# Shaping a helical minibinder against an HPr family protein

The target is an HPr family phosphocarrier protein from Acetobacteraceae. Its binding site lies on helices, where a patch rich in methionine sits near positively charged side chains.

Target sequence: MSQDLFVRELRIVNRLGLHARAAAKLVTTAEGYEAETTVERAGNVVSALSIMGLMMLGAGEGETILVRSHGQQAREALEAVVALISDGFGERD

The starting minibinder has 90 residues: DLEELYSDIDRILEDIESFMNKIFKNIDKKQAAYYFKYLKKSLENLLEELEEDDDGYSEEREKYIKRLKTAIDKLDETMEEKGFDELLDD

On the target, A20, R21, A24, K25 and T28 form one side of the site, and I51, M52, M55 and M56 form the other. The binder meets them with its first two helices. Every structure and binding effect here comes from computation, and none is an experimental finding. Each design is made from, and compared with, the best one so far, called the template.

## Helix 2 and the methionine patch

Problem: Does the binder get worse with Y38T and S42A, both in helix 2?

Solution: No, it is predicted to bind better, and this design becomes the template. Binder Y38 lies against target H19 and M55 and hydrogen-bonds to the H19 backbone, whereas the smaller T38 rests on target M56. A42, like the serine it replaces, only grazes target A20 and M55. Binder Y35 also gains contact with target M52, while binder F19 loses M56. Smaller side chains may let the helix settle onto the methionines, though neither mutation can be credited alone.

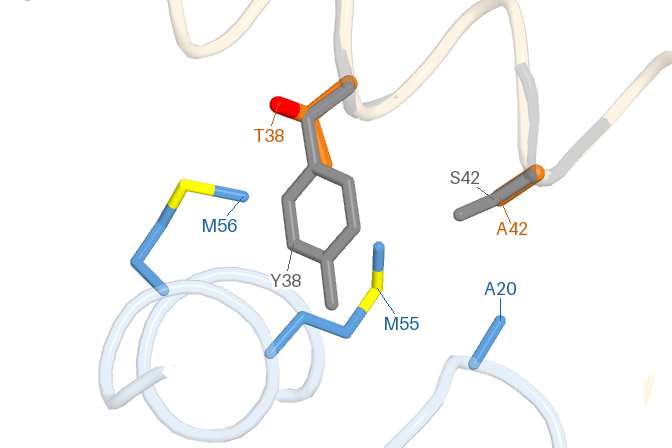
Y38T and S42A near target A20, M55 and M56, with the old binder laid onto the new pose, old side chains in gray, new ones in orange and target residues in blue. In every panel, a dashed line is a polar contact in that particular model; only those that persist from model to model count as bonds in the text.

Problem: Should we expect Y35G, in helix 2, to boost binding?

Solution: No, a decline is predicted, so the template stays. The ring of binder Y35 covers target M52 and M56, which glycine can hardly reach. Binder T38 also shifts from target M56 to M55. Flexible methionines suit aromatic partners, so the lost cover probably matters, and glycine may loosen the helix too.

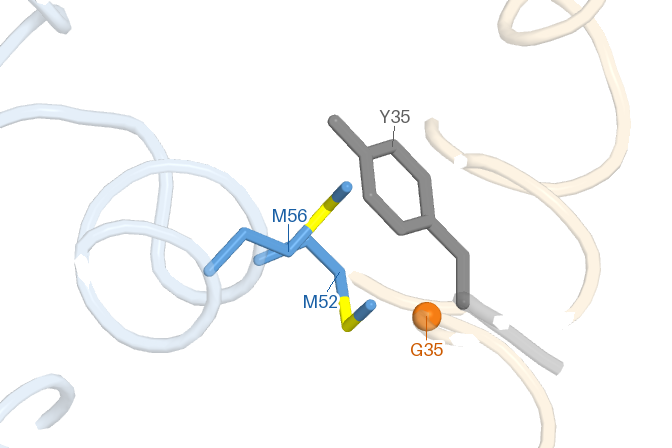
Y35G beside target M52 and M56.

## The middle of helix 1

Problem: Would you keep or drop a design with S7R and R11L in helix 1 and K69E in helix 3?

Solution: Keep it as the new template, since predicted binding improves. Binder R11 gives up a salt bridge to target E31, and L11 brushes target A24, T28 and I51, a mostly nonpolar surface suited to leucine. Binder positions 7 and 69 have no lasting target contact in either design. These light contacts do not clearly explain the gain, which belongs to the mutations as a group.

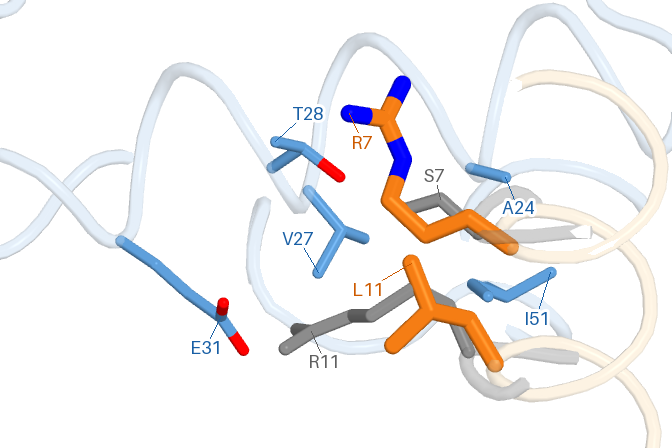
R11L and S7R, with target A24, V27, T28, E31 and I51.

Problem: Is D15A, in helix 1, a help, a hindrance or neither?

Solution: A predicted help, and it joins the template. Binder D15 hydrogen-bonds to the backbone of target I51 and M52. Alanine loses those bonds but still nestles against I51, while binder I12 gains contact with target R21 and binder L39 with target M55. Stripping water from a charged group beside this greasy patch may cost more than its hydrogen bonds repay. Alanine also suits a helix better than aspartate does.

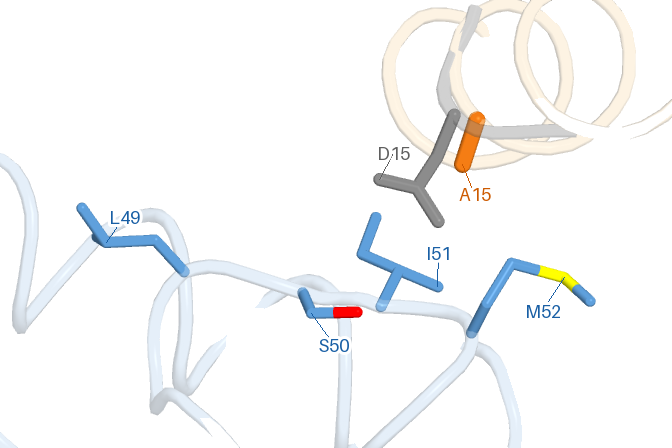
D15A beside target L49, S50, I51 and M52.

## Across both helices

Problem: Is a design with F19L in helix 1 and L46E in helix 2 a stronger binder than the template?

Solution: No, it is predicted to be far weaker and is discarded. In the template, binder F19 leans on target M52 and binder L46 on target R21. The new design has no reliable bound arrangement, so its contacts cannot be read. Leucine may cover the methionine less well, or glutamate may be a poor partner for the arginine's hydrocarbon stem despite its opposite charge.

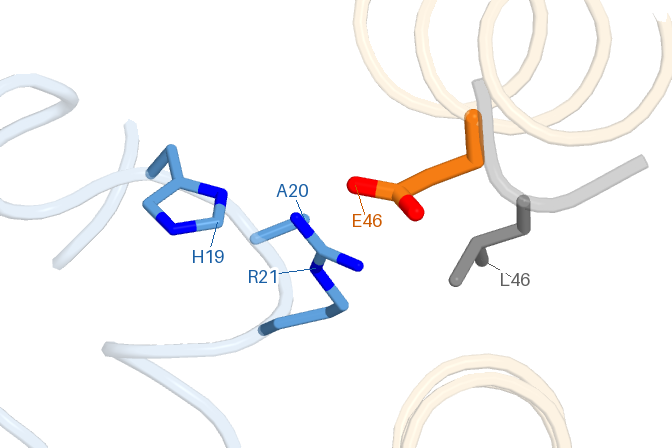
L46E near target H19, A20 and R21.

Problem: Quick question: does Y35G make the current template bind better?

Solution: No, predicted binding falls sharply, and Y35 stays. Here the tyrosine rests on target M56. Glycine leaves only a faint touch, and binder L39 loses its own contact with M56. The same mutation has now hurt on different templates, which suggests that this spot needs a substantial side chain.

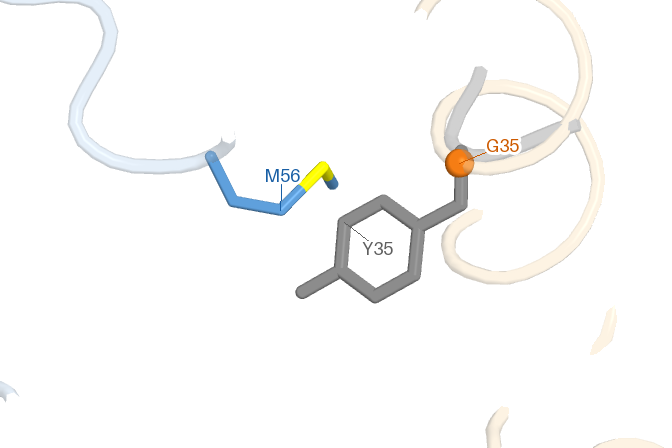
Y35G beside target M56.

Problem: Does the binder get worse with R7L and L11I in helix 1 and E49W in helix 2?

Solution: Yes, it is predicted to bind much worse, so the template is unchanged. In the current template, binder R7 lies against target T28, binder L11 meets target A24, and binder E49 forms a salt bridge with target R21. The new design cannot be placed on the target with confidence. Tryptophan cannot supply that charge pair, which is a plausible cause, but the helix 1 mutations may contribute.

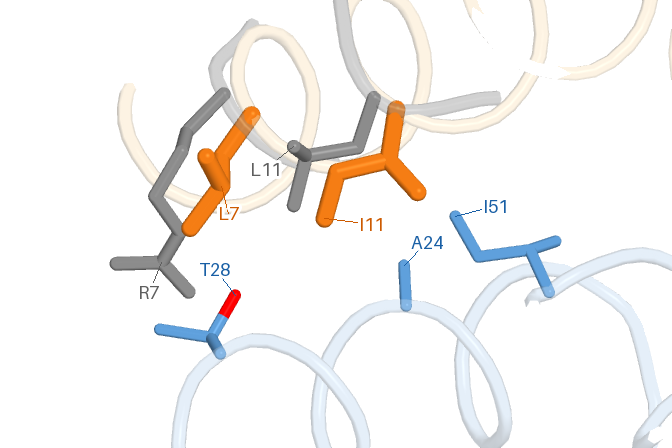
L11I and R7L laid onto the earlier design's pose, near target A24, T28 and I51.

Problem: Should we expect a boost from L5E and I12M in helix 1 with L39F in helix 2?

Solution: No, the prediction is a steep decline, and none is kept. Binder L5 normally touches target R21, binder I12 fits among target A20, R21, A24 and I51, and binder L39 sits against target M52, M55 and M56. No trustworthy complex emerges after the changes. Longer or bulkier side chains may crowd the center of the interface, although the effect of L5E cannot be separated out.

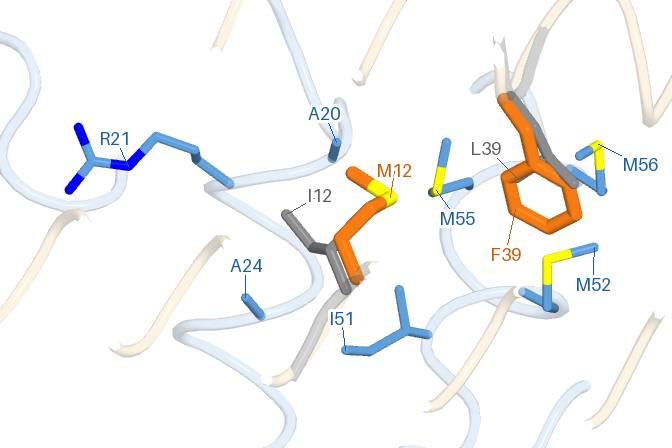
I12M and L39F laid onto the earlier design's pose, among target A20, R21, A24, I51, M52, M55 and M56.

Problem: Would you keep or drop a design with L46V and E49Y, both in helix 2?

Solution: Drop it, since predicted binding suffers greatly. Both template residues engage target R21, L46 by close contact and E49 by a salt bridge. Valine has less reach and tyrosine has no negative charge, so both may weaken the hold on that arginine. This is an inference, because the new design's placement is too uncertain to inspect.

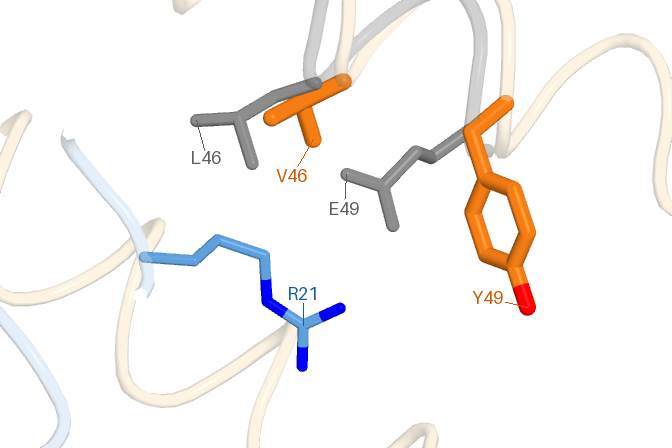
E49Y and L46V laid onto the earlier design's pose, beside target R21.

## The rim and outer surface

Problem: Are E4D and S18E, both in helix 1, a help, a hindrance or neither?

Solution: Together they are a predicted help, and this design becomes the template. Binder position 4 only skims target R21 and K25 with either acid, and position 18 makes no stable target contact before or after. The contacts leave the gain unexplained. Extra negative charge might suit the positively charged site.

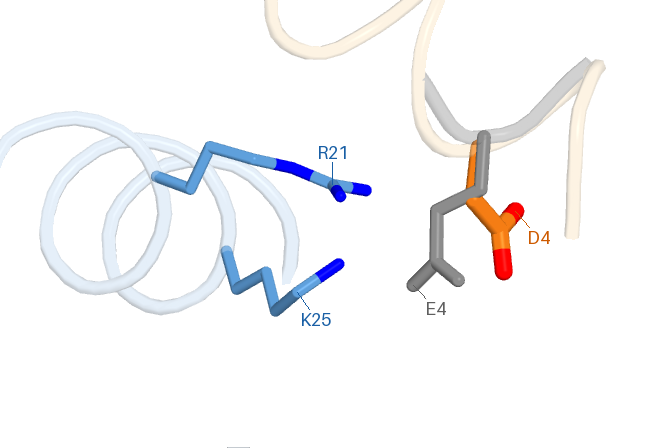
E4D near target R21 and K25.

Problem: Is a design with E14K in helix 1 and Y57T in a loop a stronger binder than the template?

Solution: No, the two are predicted to be about equivalent, so the template stands. Neither binder position holds a contact with the target in either form. That probably explains why a charge reversal and the loss of a ring pass with little effect.

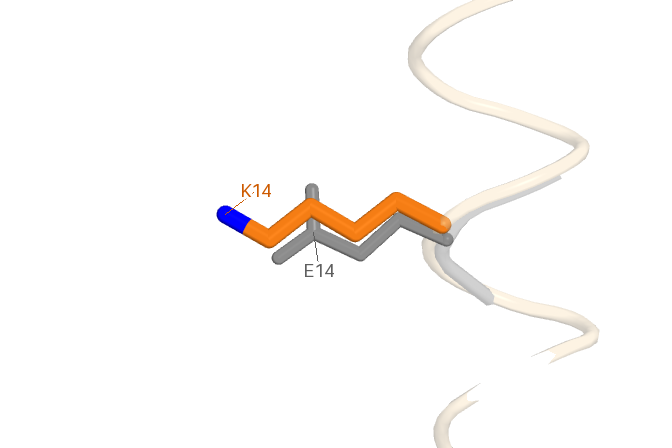
E14K, with no target residue close enough to be drawn.

Problem: Quick question: does D89N, in the binder's tail, improve binding?

Solution: No, predicted binding stays about the same, and D89 remains. Neither aspartate nor asparagine engages the target here, so removing this charge appears to matter little.

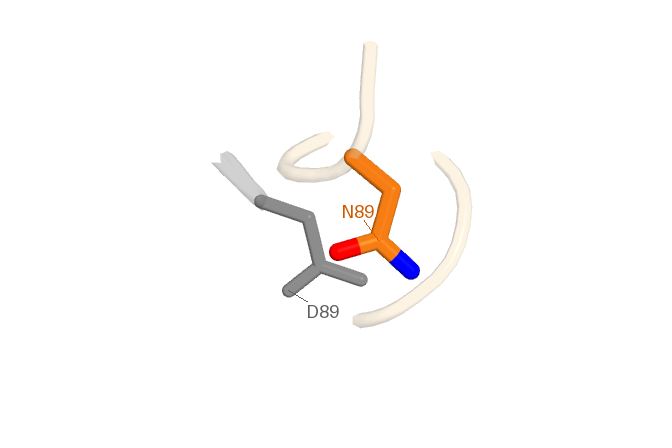
D89N, with no target residue near enough to show.

## Around target R21, A24 and K25

Problem: Does the binder get worse with E49L, in helix 2?

Solution: Yes, far worse in the prediction, so E49 stays. Its salt bridge to target R21 disappears, and leucine finds no lasting contact in return. This lone mutation points to the charge pair as a key anchor. It also fits the earlier losses in designs carrying tryptophan or tyrosine here.

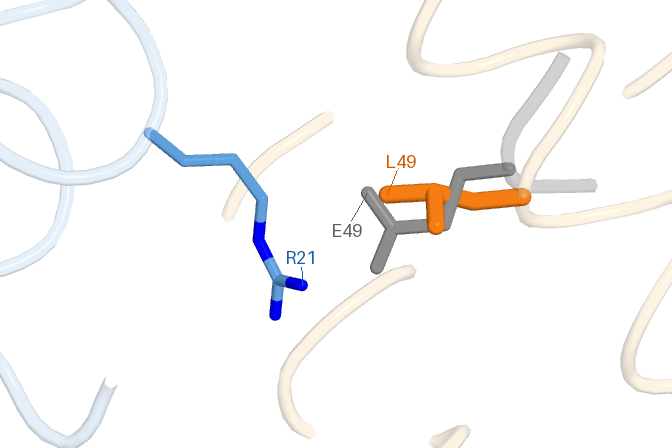
E49L beside target R21.

Problem: Should we expect a boost from D4E and I23V, both in helix 1?

Solution: No, expect essentially no change, and the template is retained. Either acid at binder position 4 just brushes target R21 and K25, while position 23 has no persistent target contact. Restoring E4 at no apparent cost hints that S18E drove the earlier gain, but I23V keeps this from being a clean test.

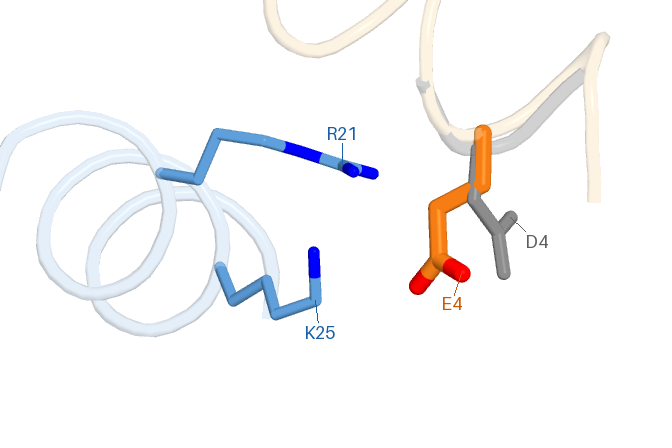
D4E near target R21 and K25.

Problem: Would you keep or drop a design with L5A and L11R, both in helix 1?

Solution: Either would do, since predicted binding hardly shifts, and the template carries on. Alanine at binder position 5 loses most of leucine's contact with target R21. Binder R11 still meets target A24, adds contact and a hydrogen bond with target T28, and restores the salt bridge to target E31. Binder D8 also sits closer against target K25. Gains and losses may cancel, or both positions may be tolerant, so leucine is not clearly superior at position 11.

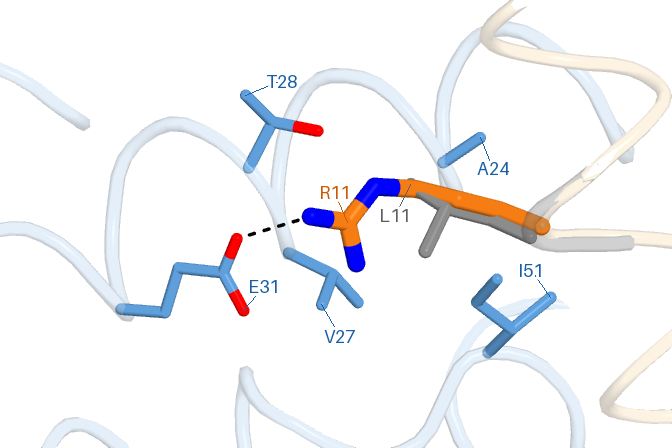
L11R with target A24, V27, T28, E31 and I51.

Problem: Is D8P, in helix 1, a help, a hindrance or neither?

Solution: A large predicted hindrance, and it is not kept. Proline still touches target R21 and A24 but loses the salt bridges that binder D8 makes with target R21 and K25. The helix's other contacts shift as well: I12 leaves target R21 and A24, and A15 leaves target I51. New contacts from binder R7, L11 and I12 to target E31, I51 and M55, respectively, do not compensate. Lost charge pairing and proline's tendency to distort helices probably both contribute.

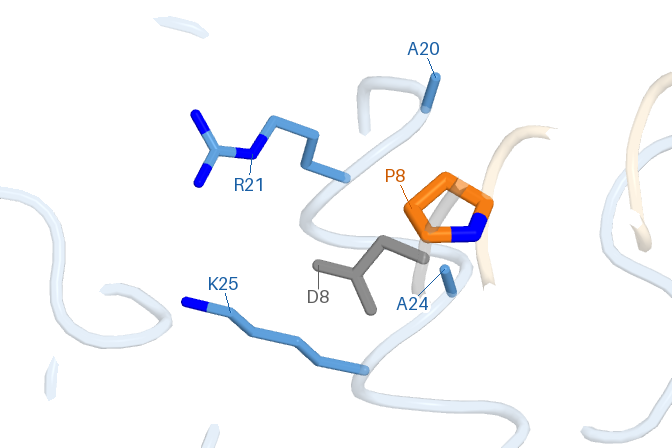
D8P among target A20, R21, A24 and K25.

## The whole interface

The best design carries E4D, S7R, R11L, D15A, S18E, Y38T, S42A and K69E. It is predicted to bind far better than the starting binder, with a confidently modelled interface.

Final sequence: DLEDLYRDIDLILEAIEEFMNKIFKNIDKKQAAYYFKTLKKALENLLEELEEDDDGYSEEREKYIKRLETAIDKLDETMEEKGFDELLDD

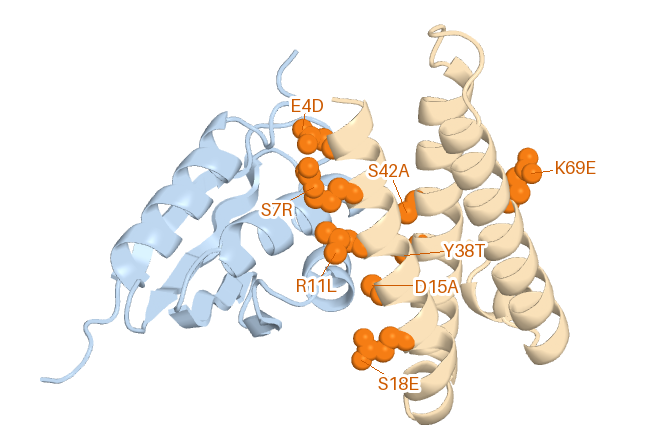
The final complex, with the target in pale blue, the binder in pale orange and side chains that differ from the start as orange spheres.

The predictions favor acidic side chains facing the target's positive charges: binder E49 paired with target R21, and binder D8 with target R21 and K25. Binder L46 and I12 add nonpolar contact around R21, with I12 also covering target A20 and A24.

Over the target's methionines, they favor a large side chain such as tyrosine at binder position 35, accompanied by F19, Y34 and L39. Small residues suit the neighboring spots, with A15 against target I51, and T38 and A42 favored as a pair. The case for I12, F19, L39 and L46 is less direct, since each changes only alongside other mutations.

Binder positions 4 and 11 and the outer positions tested appear more forgiving. The changes to avoid, as modelled, are removing the charge at 49, placing proline at 8 or glycine at 35, and returning aspartate to 15.